Q: The target is the THUMP domain-containing protein from Fervidicoccus fontis, possibly a single domain of it: MNLILITTKINSENELINEVLSFFILKNVKFEERKAVYGGVVLFFTDSPYFAYNLLISSVLSYPMKIYPLLSSDELLKVLKKSEISVKYVNCEVRGVKKDLCKELEEKIKKEIKFDRKSDIVLHIQGIKDYYGYSVLKRNCENYSKLLENEELRKSCFSFMREKILKI

The starting design is an 80-residue minibinder: DDFVERVVRVFRDRGDRSFLLSFLRQLESRMARLERNGHDPERVERFRRGYQPLRDAVYGGDSEEEIEAALRALAEAFRQ

Backbone model:
């Protein structure tokens, strides 16, 4: 089961959960009952995280601030190779763990990816404790409030996911 | 169908009405969009008529059985 990590205002985690689960039911996105919660962060378990991401950014929701569709490192590396994606930089944020875990994860993944300063693709490592994963997004595509304000950016993020990651 | 069963299951797992209130707000948003885009005002009205008993049941603190019955009536309105 893959993951989708969504941030919200601290203490609004229950409202986020209720809104996202309602949305997933209405959009026929499958999910597990379990969730991981940290202050201002919720991690949902779904088998189609990039498809769910495209549905979320195409809708007006109240509680999401940032949205990260997450794959395993192996699945992400297959996507990068198949689509010949180069990465501008790596950004890691895993909550509730020792500070050096992100450094270790970044070092491991950097050995396996192709970098290009001119790329607008960012590799994100996101998680809560033992539950973490890997995402490639165009810059700012994780920032839901920016996507709500900028239709051109939102369409660009949507098209990238559909064409390069989902290939539909 | 899967729609009603999924809503009821999440409601049971959450153990409170806050999920159902959030679900109602999203239904309201969906009705507003359908109305703005509306080439099918009869469908919107059927949906609204199904929505109201569900809203009343949730706000009134009705039993799980009564809420489920209201959800099934709403799902029937969706199919038309």
């Amino acid at each position: 089961m893959n993951l989708i990590l969504i941030t919200t205002k601290i203490n609004s985690e229950n409202e986020l959960i209720n809104e996202v689960l309602s949305f997933f039911i209405l959009k026929n996105v499958k999910f597990e009952e379990r969730k991981a919660v940290y202050g201002g962060v919720v991690l949902f378990f779904t088998d189609s995280p990039y498809f769910a991401y495209n549905l979320l950014i195409s809708s007006v929701l109240s509680y999401p601030m940032k949205i990260y569709p997450l794959l395993s490192s192996d699945e992400l590396l297959k996507v990068l190779k198949k689509s010949e994606i180069s990465v501008k930089y790596v950004n890691c944020e895993v909550r509730g763990v020792k500070k050096d875990l992100c450094k270790e994860l970044e070092e491991k993944i950097k050995k396996e990816i192709k970098f290009d300063r001119k790329s607008d693709i960012v590799l994100h490592i996101q998680g809560i404790k033992d539950y973490y994963g890997y995402s490639v997004l165009k810059r700012n595509c994780e920032n839901y409030s920016k996507l709500l304000e900028n239709e051109e950016l939102r369409k660009s993020c949507f098209s990238f996911m559909r064409e390069k990651i989902l290939k539909i | 169908d899967d729609f009603v069963e999924r809503v009821v299951r999440v409601f049971r797992d959450r153990g409170d009405r806050s999920f159902l209130l959030s679900f109602l707000r999203q239904l309201e948003s969906r009705m507003a969009r359908l109305e703005r885009n509306g080439h099918d005002p009869e469908r919107v009205e059927r949906f609204r008529r199904g929505y109201q008993p569900l809203r009343d049941a949730v706000y009134g603190g009705d039993s799980e059985e009564e809420i489920e019955a209201a959800l099934r009536a709403l799902a029937e309105a969706f199919r038309q």

A: All structures and outcomes here are model predictions, not experimental results.

Q: Is the V10T candidate predicted to bind more tightly than the starting design?

A: No, about as tightly. In the binder's first helix, Val10 rests against target Phe31, whereas threonine meets target Leu21 and Ile25. Similar in size and branching, it seems to trade one hydrophobic contact for others. The starting design remains the parent.

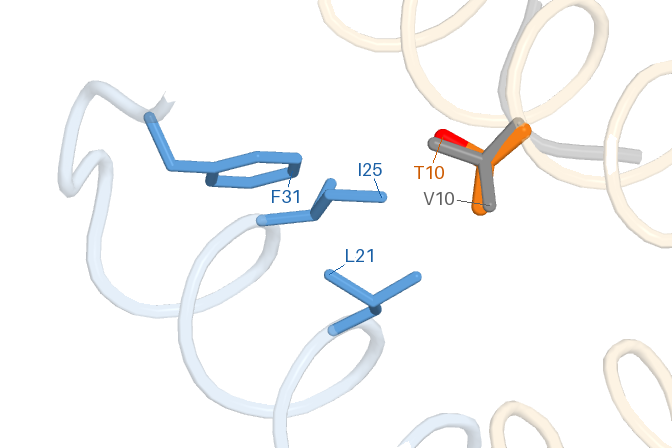
V10T beside target Leu21, Ile25 and Phe31, with the old side chain gray, the new one orange and target residues blue. Throughout, dashed lines are the polar contacts of just the one model drawn; the discussion ignores those that don't recur across predictions.

Q: Is S22A expected to increase affinity?

A: Yes, an increase is expected. In the second helix, binder Ser22 touches target Asn18 and hydrogen-bonds to the backbone of target Glu19. Alanine keeps only the Asn18 contact, while binder Arg33 gains a bond to the backbone of target Ser58. Alanine's preference for helices may outweigh the lost hydroxyl. This becomes the parent.

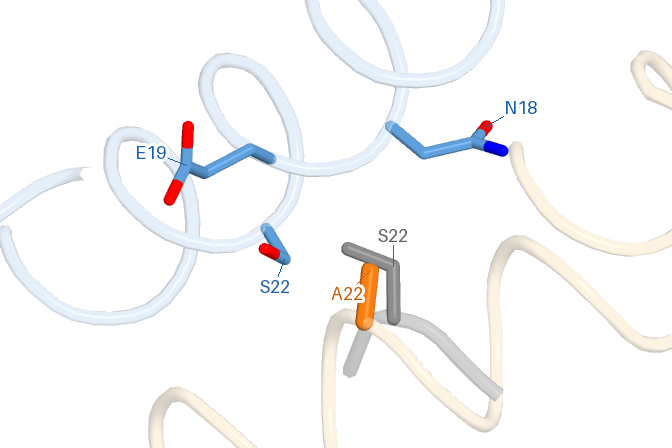
S22A with target Asn18, Glu19 and Ser22.

Q: Is Q26R better, worse or the same as the parent for binding?

A: Far worse, by prediction. Binder Gln26, in the second helix, lies against target Ser22, Phe23 and Leu26. With arginine, no reliable complex emerges, perhaps because a long, charged side chain cannot fit this close-packed spot. The mutation is dropped.

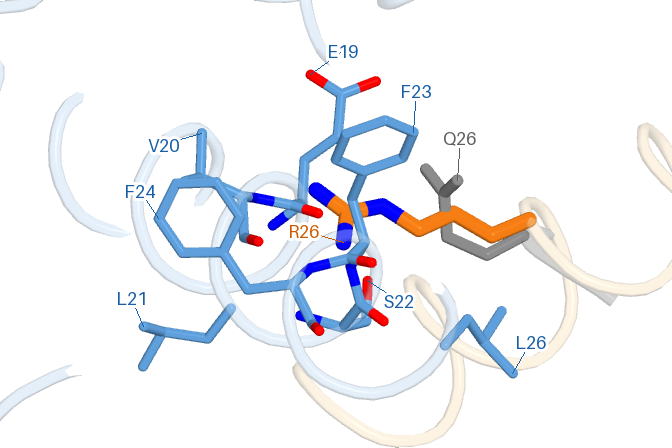
Q26R laid onto the parent's pose, near target Glu19, Ser22, Phe23 and Leu26.

Q: What does L27A do to affinity?

A: Predicted affinity falls sharply. Leu27 in the binder's second helix makes a hydrophobic contact with target Leu26, and the alanine candidate has no dependable placement on the target. Leucine's bulk may support the binder's own helix packing as well as the interface, and it stays.

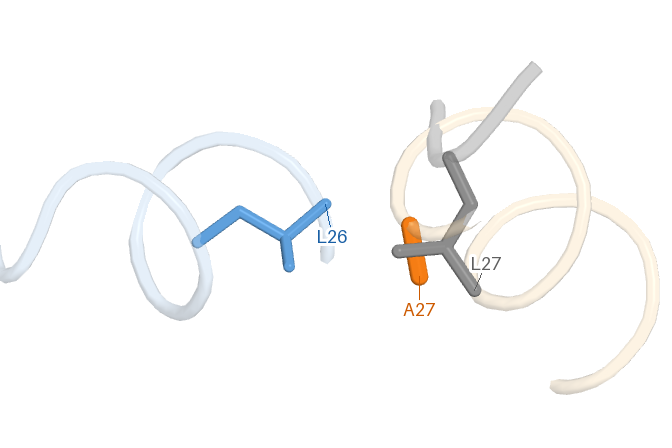
L27A with target Leu26.

Q: Does F19Y make a better or a worse binder?

A: A much worse one is predicted. Binder Phe19, early in the second helix, nestles among target Asn18, Leu21 and Ser22. Adding a hydroxyl leaves the binding arrangement uncertain, which suggests there is no room or hydrogen-bond partner for it. The parent keeps phenylalanine.

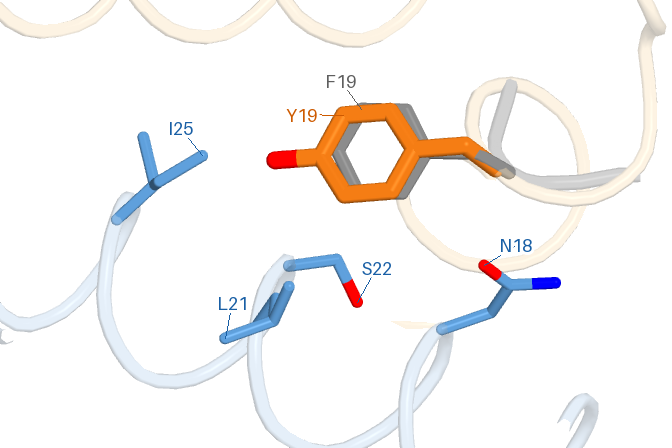
F19Y laid onto the parent's pose, among target Asn18, Leu21, Ser22 and Ile25.

Q: How does R30H affect the bound state?

A: The modelled bound state is stabilised. Binder Arg30, in the second helix, only grazes target Leu26, while histidine settles against it, plausibly because a compact ring covers leucine better. Binder Phe23, Gln26 and Leu27 lose their contacts with that leucine, and a backbone hydrogen bond forms between binder Phe23 and target Ser22. R30H is carried forward.

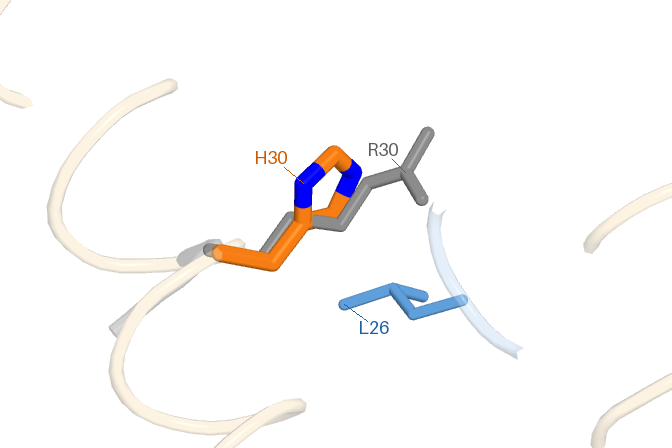
R30H with target Leu26.

Q: Is a candidate combining F3M, S18H and F23K predicted to bind more tightly than the parent?

A: No, far less tightly. In the parent, first-helix Phe3 brushes target Ile25, while second-helix Ser18 bonds to target Asn18 and Phe23 sits on target Ser22. The candidate cannot be positioned with confidence. Burying lysine's charge could be costly, but the three effects cannot be separated. None is kept.

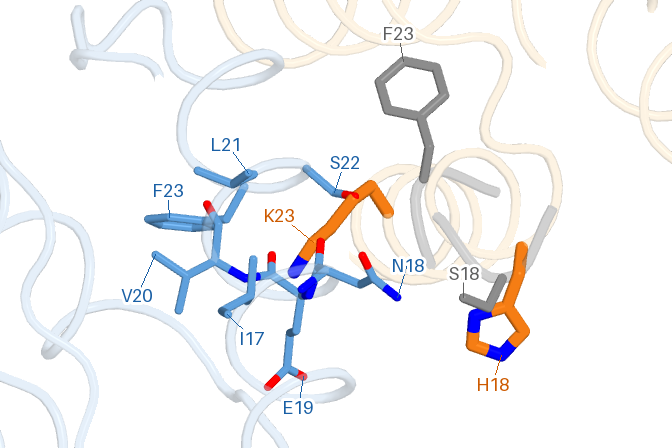
F23K and S18H laid onto the parent's pose, near target Asn18, Glu19, Leu21 and Ser22.

Q: Should R6M increase affinity?

A: No, a decrease is expected. Arg6 in the binder's first helix lies along target Ile25 and hydrogen-bonds to target Asn28 and the backbone of Val29. Methionine touches target Ile25 and Phe31 but makes neither bond, and binder Val10 loses Ile25. Hydrophobic contact apparently cannot replace the polar tip, so arginine stays.

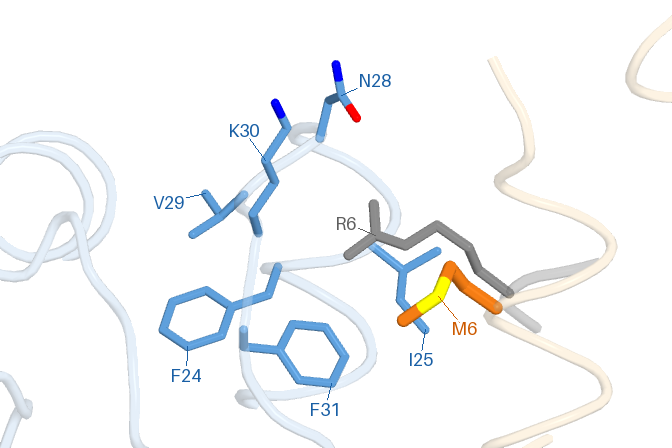
R6M with target Ile25, Asn28, Val29 and Phe31.

Q: How does R6V together with V10F compare with the parent?

A: It is predicted to be far worse. Binder Val6 retains target Ile25 without arginine's hydrogen bonds, and Phe10 keeps target Phe31 while swapping Ile25 for Leu21. Binder Phe19 gains Ile25, but Arg14 loses target Asn14 and Ile17. Either the missing bonds or the added bulk could be responsible, and both mutations are discarded.

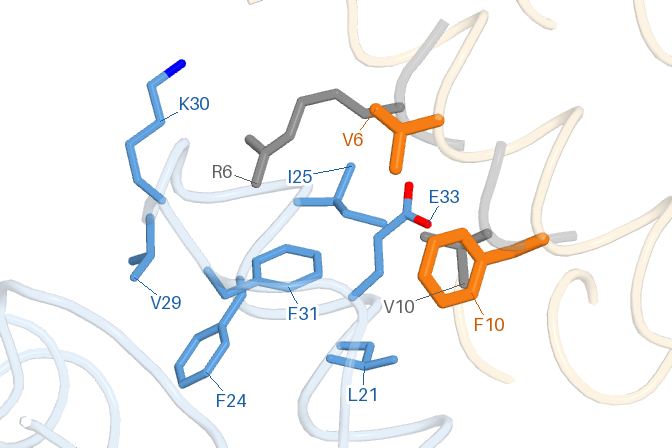
R6V and V10F with target Leu21, Ile25, Val29 and Phe31.

Q: What is the effect of R6L on affinity?

A: Computed affinity drops steeply. Leucine still meets target Ile25 but cannot bond to Asn28 or Val29. Binder Val10 loses target Phe31, although binder Phe78 picks up target Leu26. Every replacement tried here removes arginine's hydrogen bonding, a likely shared cause. The parent is unchanged.

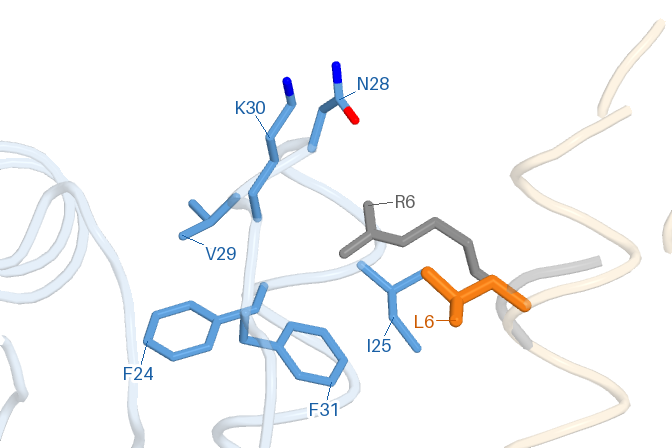
R6L with target Ile25, Asn28, Val29 and Phe31.

Q: Do S18G and F23L together make a better or a worse binder?

A: A better one, according to the prediction. Binder Gly18 gives up serine's hydrogen bond to target Asn18, but Asp16 in the neighbouring binder loop forms one. Binder Leu23 still rests on target Ser22, without the earlier backbone bond, and Phe19 gains target Ile25. Smaller side chains may let this region reseat, though neither mutation can be credited alone. Both enter the parent.

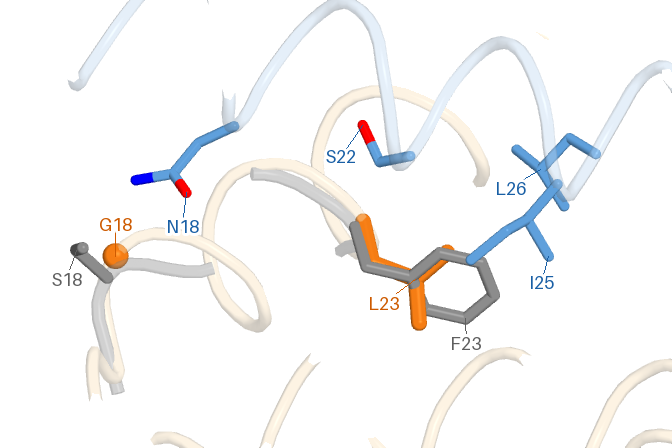
F23L and S18G with target Asn18, Ser22, Ile25 and Leu26.

Q: What is the impact of F3Y on the bound state?

A: It is predicted to be destabilised. Both rings at this first-helix position lie against target Ile25, so the contacts do not explain the loss. The binder keeps Phe3.

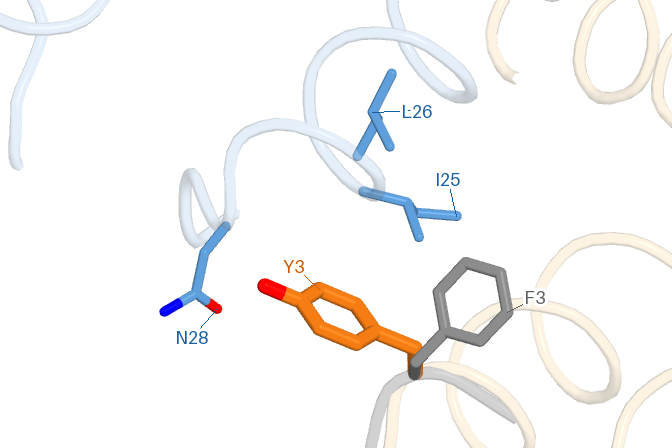
F3Y with target Ile25, Leu26 and Asn28.

Q: With D2A, V10Y and L23M, is binding predicted to be tighter than the parent's?

A: No, much weaker. Binder Asp2, just before the first helix, hardly reaches target Asn28; Val10 fits against target Leu21, Ile25 and Phe31; and Leu23 touches target Ser22. The candidate yields no trustworthy binding geometry. Tyrosine may crowd valine's hydrophobic niche, but it is not tested alone. All three are set aside.

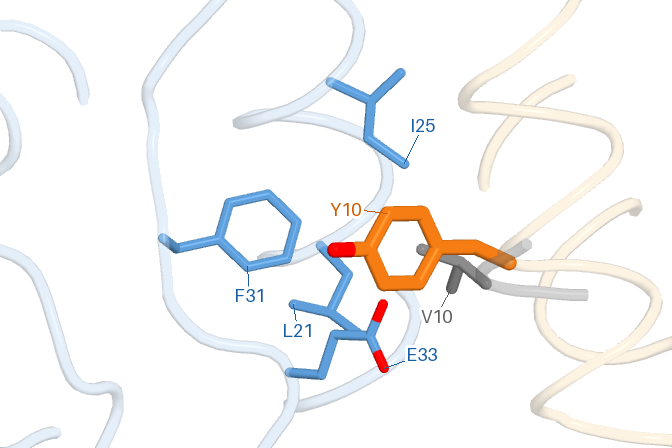
V10Y with target Leu21, Ile25, Phe31 and Glu33.

Q: Is Q26N expected to raise affinity?

A: Yes, it is expected to rise. Binder Gln26 leans on target Ser22 and Phe23. Asparagine, one carbon shorter, keeps the Phe23 contact and hydrogen-bonds to target Ser22 and the backbone of Glu19. The shorter reach seems to position the amide well, despite binder Arg6 losing its bond to target Asn28. This is the new parent.

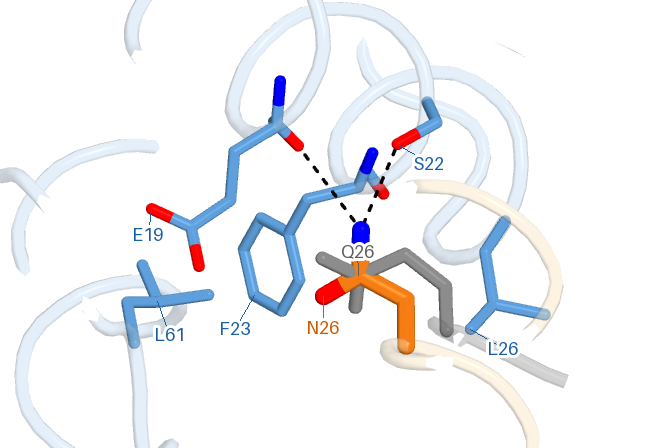
Q26N with target Glu19, Ser22, Phe23, Leu26 and Leu61.

Q: Is the combination of V10T, S29R and G60R better, worse or the same for binding?

A: Better, as modelled. Binder Ser29, in the second helix, scarcely touches target Val60. Arginine lies against it, bonds to its backbone and to target Ser62, and forms a salt bridge with target Glu19. Binder Thr10 keeps target Leu21 and Ile25 but loses Phe31, while His30 regains target Leu26. Third-helix position 60 has no lasting target contact before or after. S29R is the likeliest contributor, especially as V10T made little difference earlier, but it is not isolated. All three are kept.

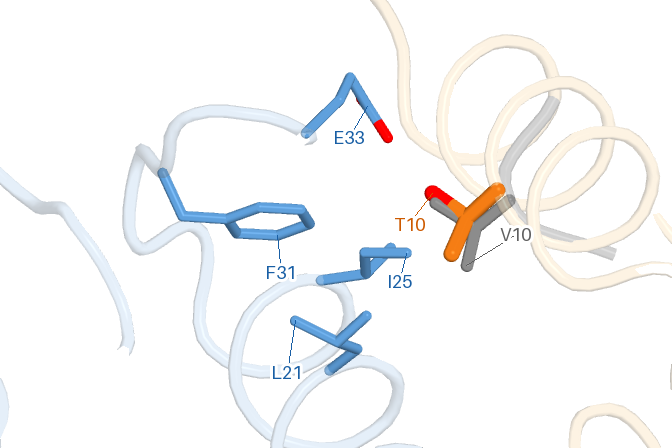
V10T with target Leu21, Ile25, Phe31 and Glu33.

Q: Which design is best overall?

A: That last candidate, carrying V10T, S18G, S22A, F23L, Q26N, S29R, R30H and G60R. It is predicted to bind far better than the start, with a confidently modelled interface: DDFVERVVRTFRDRGDRGFLLALLRNLERHMARLERNGHDPERVERFRRGYQPLRDAVYRGDSEEEIEAALRALAEAFRQ

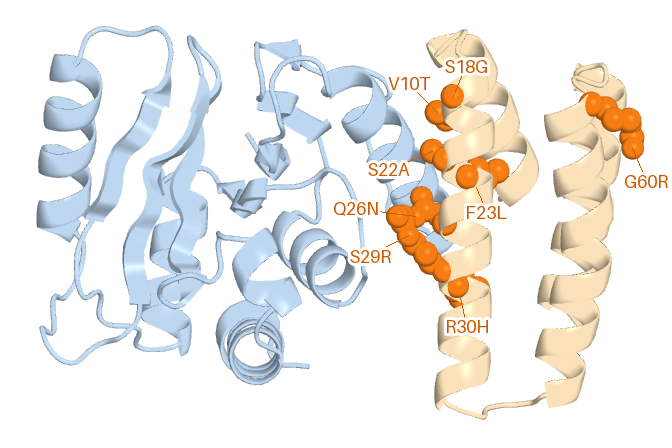
The final complex, with the target pale blue, the binder pale orange and side chains that differ from the start as orange spheres.

Q: What does this target want from a binder?

A: The predictions favor two helices covering the target helix that runs through Asn14 to Lys27. Around target Leu21 and Ile25, they favor binder Phe3 and Phe19, a small branched residue at position 10, and Arg6 reaching the backbone of target Val29. Binder Arg14 and Asp16 supply hydrogen bonds to target Asn14 and Asn18, and Arg9 pairs with target Glu33.

Along the binder's second helix, they favor alanine at 22, asparagine's short amide at 26, and Leu27 and His30 against target Leu26. Binder Gly18, Leu23 and Arg29, the last pairing with target Glu19, are supported only in combinations.

They disfavor tyrosine at binder positions 3 and 19, hydrophobic replacements for Arg6, arginine at 26 and alanine at 27. Aromatic residues at 10 and lysine at 23 are also suspect, though each appears only alongside other mutations.